Reading the interface between a minibinder and a plant protein kinase

The starting design is an 89-residue, four-helix minibinder set against a non-specific serine/threonine protein kinase from Pentapetalae. All structures and binding effects here are computed and would need experimental confirmation.

Target sequence: MNKTKSTRVLPYPTQNLTEHYTIGNTLGQGQFGTTYLCTHKSTGQRYACKSIPKRKLICQEDYDDVWREIQIMHHLSEHPNVVRIRDTYEDQSCVHLVMELCEGGELFDRIVRKGHYSEREAAKLIKTIVGVVEACHSLGVMHRDLKPENFLFDTVEEDAALKATDFGLSVFYKPGLIHFLGLVLFASYWVYYFI

Starting design: GLSEEELEAKFKEVGEILNEIIEGQEYDEDAVINAAVERLSLEDLEILVEGIKLKIEREIKSEDMSQKKVFDLMMMLEGVEALYEEKKQ

A model of the two together, with the target as the first chain:
């Protein structure tokens, strides 16, 4: 009778991306979308914008997967080694995720370019990666695609922070945990949002 | 329906109960859900669901809509809706 395929990923409307951001050059191609440089019009700050074409979302599960990625990124966004999501936008053709710009490139490329890392430097990188895995596990999230290209340096500097990105293959292996986090948020912040 | 004052009082009442349960169960998900299902009525949960929906609707329609606030309210709604469905069964 009703064959329902959602026409929206986000459960709420948004303004258009281009009302707030100027879209620049392509930074790369991901599994489900293209990442562009974008600049916030009022502040001049530069960000990355991952644009996911909705024509590639064939079934309801595809829509739910994109929403899940957004949820995971928001829950992890205060972690120092995860790319911070800033804004999301949805129009008729795309979902746009505006996030922290990482200019320092992929982890693997820096390792190759530098030639080698000391045992201490390698241990620090491994500790950072393990920390991201632990943060995911604390949210009931399994990141099924933790490979070197999903870690970027935020700057070109030698002391740049390593940031995990691309949570599109992550899943909730305890799906009730996201609902529990919603209850914790309600209990902690009801005054702020309701009074 | 409830007046705005009555809705705010209900949010406060339930928020305090949930906070007490969460801390008392030391953030144990299953224990918190079981305790919340036992202590909160379907009527209270329905009031929370509808109240959160109203807050979302108002924020979305505001001239200075906060995406973070809408996202947080949506997360809260999912949590309370899940609790309502658990209680209903």
């Amino acid at each position: 009778m009703n064959k329902t395929k959602s026409t929206r990923v986000l459960p709420y409307p948004t303004q258009n991306l281009t009302e707030h951001y100027t879209i620049g050059n392509t930074l790369g191609q991901g599994q489900f979308g293209t990442t562009y440089l974008c600049t916030h019009k009022s502040t001049g700050q530069r960000y990355a914008c991952k644009s996911i074409p909705k024509r590639k979302l064939i079934c309801q599960e595809d829509y739910d997967d994109v929403w899940r990625e957004i949820q995971i990124m928001h829950h992890l966004s205060e972690h120092p080694n995860v790319v911070r999501i800033r804004d999301t936008y949805e129009d008729q053709s795309c979902v746009h995720l505006v996030m922290e710009l990482c200019e320092g490139g992929e982890l693997f490329d820096r390792i190759v370019r530098k030639g080698h890392y000391s045992e201490r430097e390698a241990a620090k990188l491994i500790k950072t990666i393990v920390g991201v895995v632990e943060a995911c596990h604390s949210l009931g999230v399994m990141h099924r695609d933790l490979k070197p290209e999903n870690f970027l340096f935020d700057t070109v500097e030698e002391d740049a922070a390593l940031k995990a990105t691309d949570f599109g293959l992550s899943v909730f292996y305890k799906p009730g945990l996201i609902h529990f986090l919603g209850l914790v948020l309600f209990a902690s912040y009801w005054v702020y949002y309701f009074i | 329906g409830l007046s705005e004052e009555e809705l705010e009082a209900k949010f406060k009442e339930v928020g305090e109960i949930l906070n007490e349960i969460i801390e008392g169960q030391e953030y144990d998900e299953d224990a918190v859900i079981n305790a919340a299902v036992e202590r909160l009525s379907l009527e209270d949960l329905e009031i929370l669901v509808e109240g959160i929906k109203l807050k979302i609707e108002r924020e979305i329609k505001s001239e200075d809509m906060s995406q973070k606030k809408v996202f947080d309210l949506m997360m809260m709604l999912e949590g309370v809706e899940a609790l309502y469905e658990e209680k209903k069964q």

The binder surrounds a hydrophobic helical stretch of the target that includes F180, L183, V184, L185, F186, W190, Y193 and F194. Binder helix 4 also reaches the target's W67, Q71 and H74, its P11–Y12 loop and its strand at T88. Each mutant is compared with the template, the best design so far.

Mutant 1. Relative to the starting template, E to Q at position 16, E to Q at 23, Y to F at 27 and I to Y at 33 are together predicted to strengthen the association. Binder Q16 hydrogen-bonds to target W190, which the glutamate only grazed, and Q23 edges toward target A187. Binder residue 27 keeps target V184 but trades F180 for A187, while the larger Y33 covers F180 and L183. Binder E29 loses its salt bridge to target K174. Fuller coverage of the hydrophobic helix may explain the gain, though no single edit can be credited. All four enter the template.

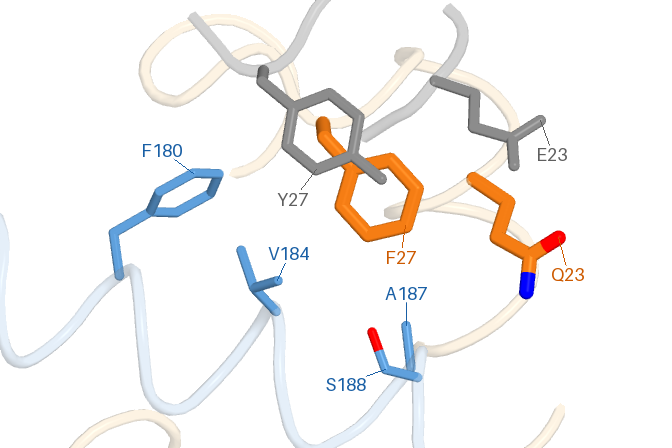
Y to F at 27 and E to Q at 23 near target F180, V184, A187 and S188, with old side chains gray, new ones orange and target residues blue. Each close-up shows one of several predicted models, with close polar atoms joined by dashes; a bond that most other predictions lack is treated as absent in the text.

Mutant 2. Carrying D to S at position 28, the modelled complex appears about as stable as the template. Either side chain at this loop position only brushes target F180, so the charge probably matters little. The template stays.

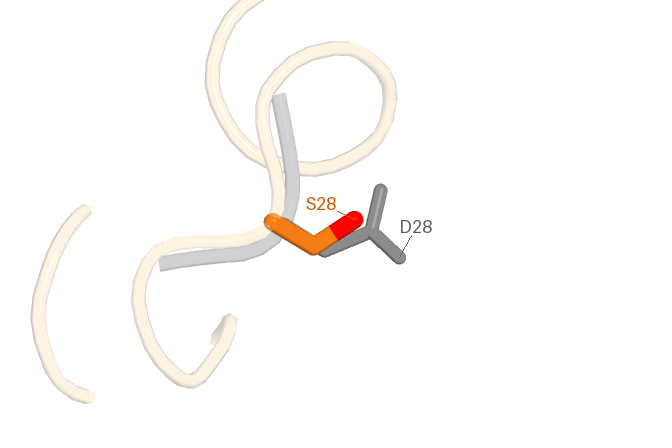
D to S at 28, with no target residue close enough to draw.

Mutant 3. With G to D at position 15, V to L at 32, K to T at 68 and M to Y at 74, the binder's predicted hold is far weaker. In the template, binder G15 lies beside target F186 and W190, V32 rests on F180, K68 skims Y189 and Y193, and M74 meets P11 and Y12. The mutant yields no reliable pose, so its contacts are unknown. A carboxylate crowded against aromatic rings is one possible cause. The edits are dropped.

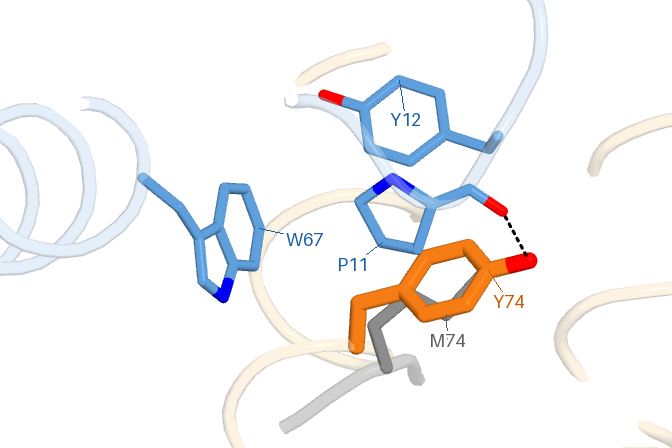
M to Y at 74, with target P11, Y12 and W67.

Mutant 4. If we introduce L to I at position 18, E to D at 29, D to S at 72 and A to H at 82, we see much looser predicted binding. The original residues touch target F186, F180, Y193 and H179, respectively. Serine may be too short to keep the hydrogen bond from binder D72 to target Y193, but without a dependable pose we cannot assign blame. We keep the template.

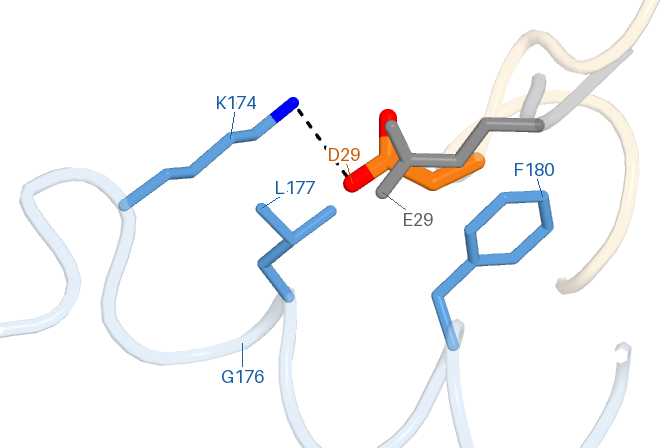
E to D at 29, with target K174, G176, L177 and F180.

Mutant 5. Relative to the template, E to Y at position 29 leaves the computed association essentially unaltered. The ring keeps target F180 and adds K174 and G176, while binder M75 and M76 lose target H75 and Y189. These changes may cancel, and the edit is not kept.

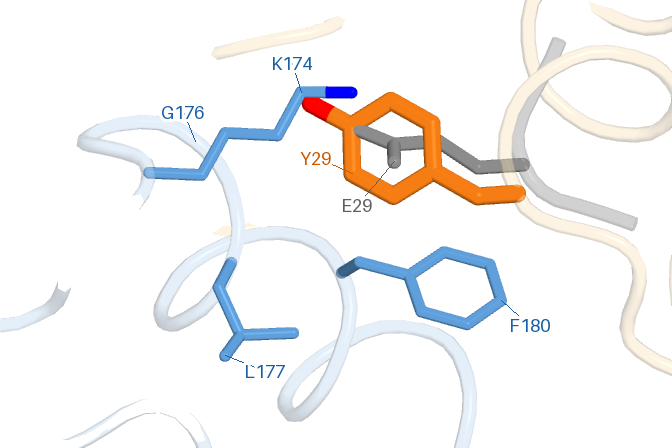
E to Y at 29, with target K174, G176, L177 and F180.

Mutant 6. Carrying K to L at position 12, the complex is predicted to be about as stable as the template. Leucine settles onto target W190 and F194, which lysine hardly reached. The chemistry suits those rings, yet the added contact brings no clear benefit, so lysine stays.

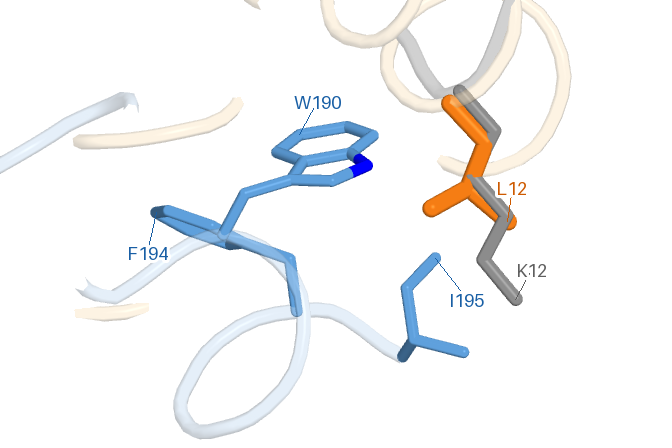
K to L at 12, with target W190, F194 and I195.

Mutant 7. In the variant with I to L at position 22, the modelled hold is weaker. Isoleucine sits on target L183 and A187, whereas leucine lies against F180 and V184. Binder F11, Q16 and N19 all lose their contacts with target W190, although K12 gains one and E29 regains its salt bridge to target K174. Moving the side-chain branch apparently changes how helix 1 is seated. Isoleucine is retained.

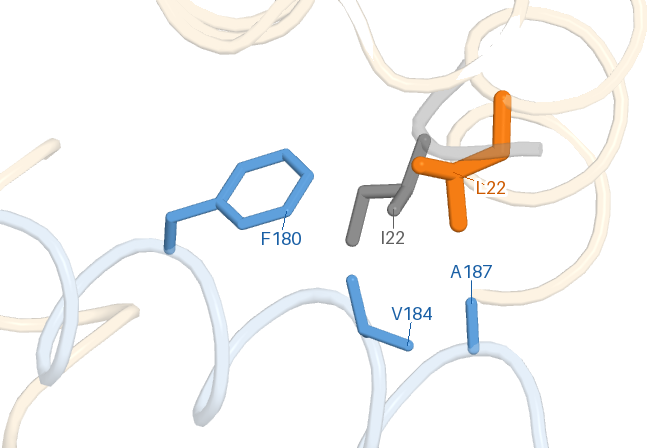
I to L at 22, with target F180, V184 and A187 and the old binder laid onto the new pose.

Mutant 8. If we introduce K to E at position 10, predicted binding tightens. Neither residue makes lasting contact with the target. Elsewhere, binder E29 pairs with target K174 and binder M75 leaves target H75. That salt bridge also appears in the weaker mutant 7, so the contacts do not clearly explain the gain. E10 joins the template.

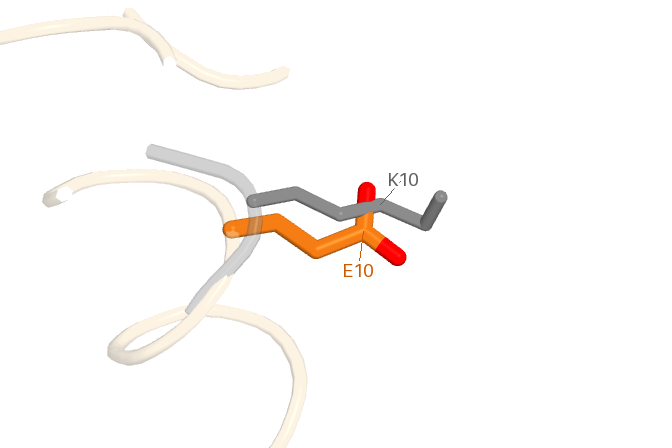
K to E at 10, with no target residue near enough to show.

Mutant 9. Relative to the template, M to Q at position 74 strengthens the computed association. Glutamine keeps methionine's contacts with target P11 and Y12 and also reaches target W67. A similarly long side chain with an amide tip may fit better between that loop and the indole ring. Q74 is carried forward.

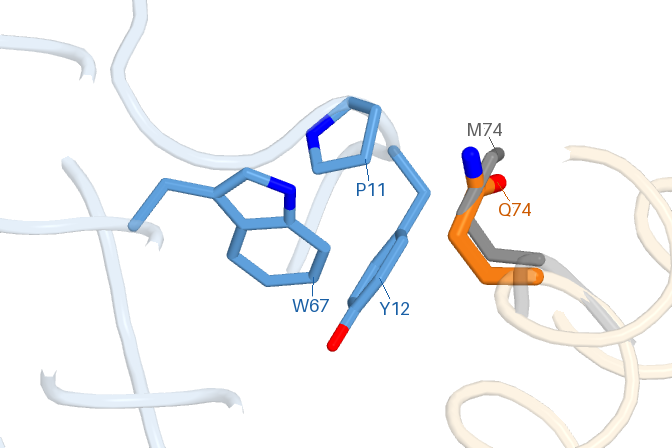
M to Q at 74, with target P11, Y12 and W67.

Mutant 10. Carrying I to V at position 22, E to S at 29, Q to D at 67 and L to Q at 73, the modelled complex appears less stable. Binder V22 and S29 keep their predecessors' packing partners. Binder D67, however, gives up a hydrogen bond to the backbone of target T88 and puts negative charge near target D87. Binder Q73 loses leucine's contact with target F194. Repulsion and lost hydrophobic packing are both plausible costs, and the template stands.

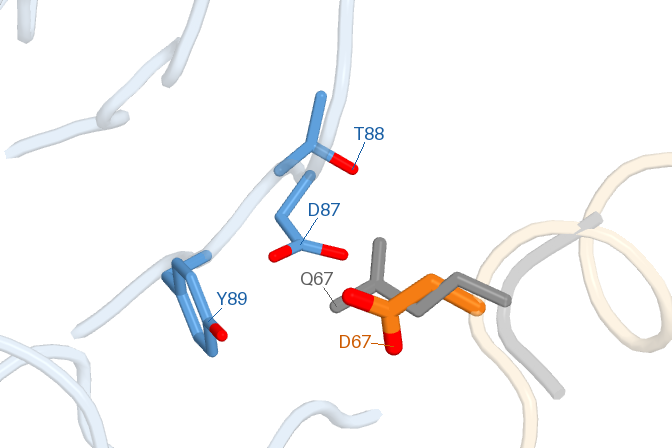
Q to D at 67, with target D87, T88 and Y89.

Mutant 11. With K to Y at position 69, F to I at 71, E to Q at 78 and L to I at 83, the predicted hold is much weaker. Binder residue 69 moves from target Y193 to Y189. Binder I71 keeps target W67 and H74 and gains Y12, but loses Q71 and H75. Binder Q78 gains a hydrogen bond to target Q71, I83 stays on target L183, and binder Q74 leaves target W67. Poorer packing along this target helix may outweigh the new bond. None of the edits is kept.

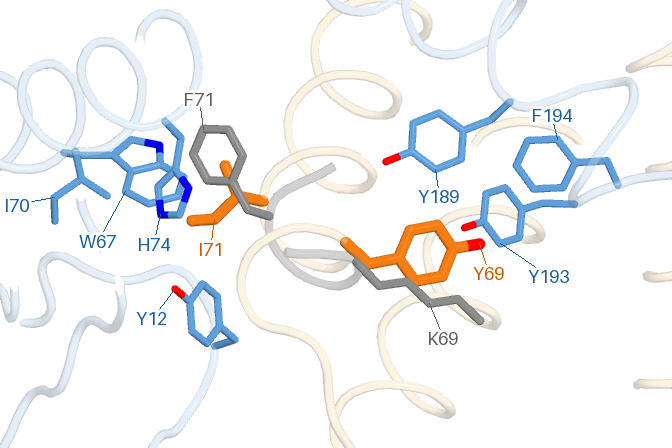
F to I at 71 and K to Y at 69, with target Y12, W67, I70, H74, Y189, Y193 and F194.

Mutant 12. If we introduce N to E at position 19, F to L at 27, D to E at 28 and M to L at 76, modelled binding becomes far looser. Binder E19 adds target A187 to W190, and E28 remains peripheral. Binder L27 loses the ring's contacts with target V184 and A187, and L76 falls short of target Y193. Reduced reach at either site could be responsible, as could the new charge beside W190. The template is unchanged.

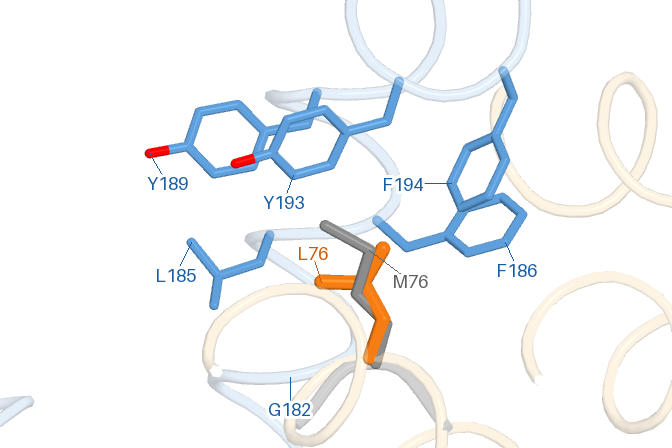
M to L at 76, with target G182, L185, F186, Y189, Y193 and F194.

Mutant 13. Relative to the template, E to R at position 78 greatly weakens the predicted association. Glutamate lies loosely among target P11, W67, Q71 and H179. The arginine variant makes a backbone hydrogen bond with H179, but binder Q74 again loses target W67. A long, positive side chain may disturb this corner, and the new bond does not compensate. Glutamate stays.

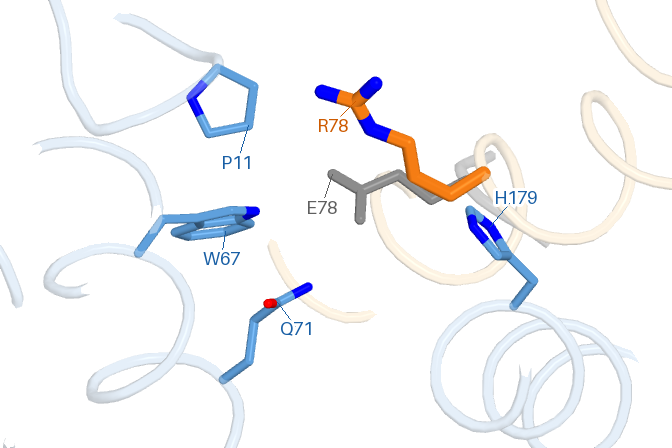
E to R at 78, with target P11, W67, Q71 and H179.

Mutant 14. Carrying K to Y at position 12, L to I at 18, D to M at 28 and K to H at 69, the computed complex appears about as stable as the template. The binder's new tyrosine lies against target W190 and F194, I18 keeps F186, and M28 only grazes F180. Binder H69 largely releases target Y193, and binder L83 leaves target L183. Gains and losses may balance. The tolerance of I18 here suggests that it alone does not explain mutant 4. The template stays.

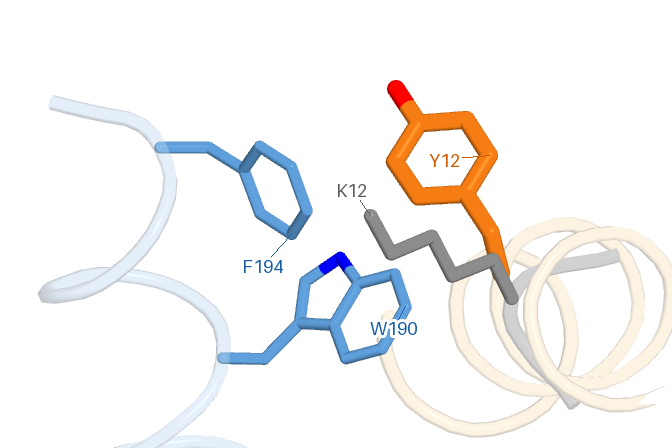
K to Y at 12, with target W190 and F194.

Mutant 15. With F to I at position 11, G to L at 15, N to Y at 19 and V to Y at 32, the predicted hold is far weaker. In the template, binder F11 spans target F186, W190 and F194, with G15 close by, N19 on W190 and V32 on F180. No trustworthy pose emerges. Removing a well-placed ring while enlarging three other residues may spoil the fit, and the edits are discarded.

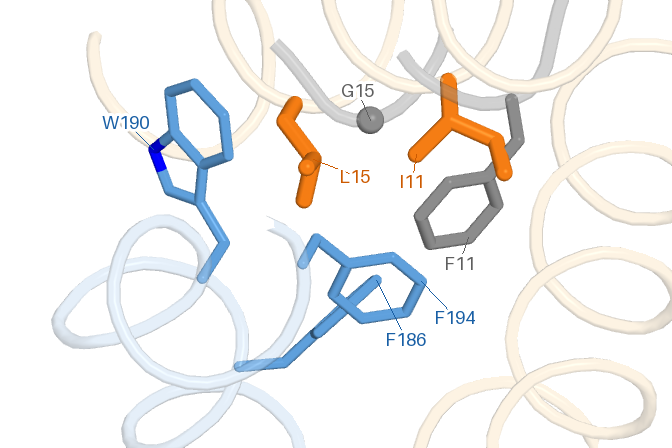
F to I at 11 and G to L at 15, with target F186, W190 and F194.

The best design overall is mutant 9, which combines the edits of mutants 1, 8 and 9. It has a confidently modelled interface and is predicted to bind far better than the start.

Final design: GLSEEELEAEFKEVGQILNEIIQGQEFDEDAVYNAAVERLSLEDLEILVEGIKLKIEREIKSEDMSQKKVFDLQMMLEGVEALYEEKKQ

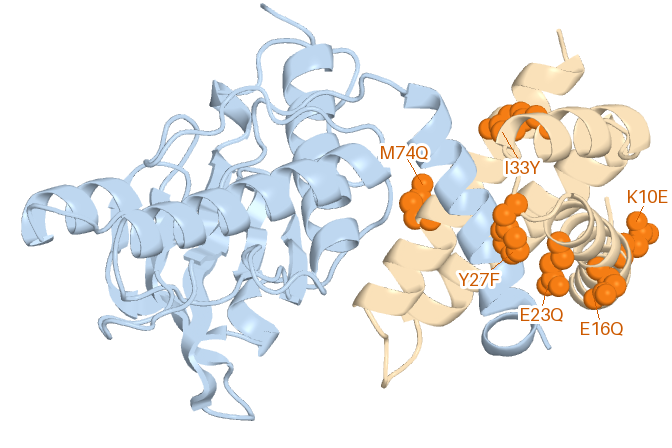
The final complex, with the target pale blue, the binder pale orange and side chains that differ from the start as orange spheres.

For this target, the predictions favor close hydrophobic coverage of the helical stretch from F180 to F194. Binder F11, L18, I52, L73 and M76 meet its F186–F194 end, while I22, F27, V32 and Y33 cover F180 to A187. Near target W67, the favored arrangement has an aromatic ring at binder position 71 and glutamine at 74. Binder Q16, Q67 and D72 supply hydrogen bonds to target W190, T88 and Y193. Glutamate at binder position 10 is favored for unclear reasons, and positions 12, 28 and 29 accept some variation.

The predictions argue against leucine at binder position 22 and arginine at 78. With less certainty, because these edits come in groups, they also disfavor an acid at 67, larger residues at 15 and 32, and replacing the rings at 11, 27 and 71 with aliphatic side chains.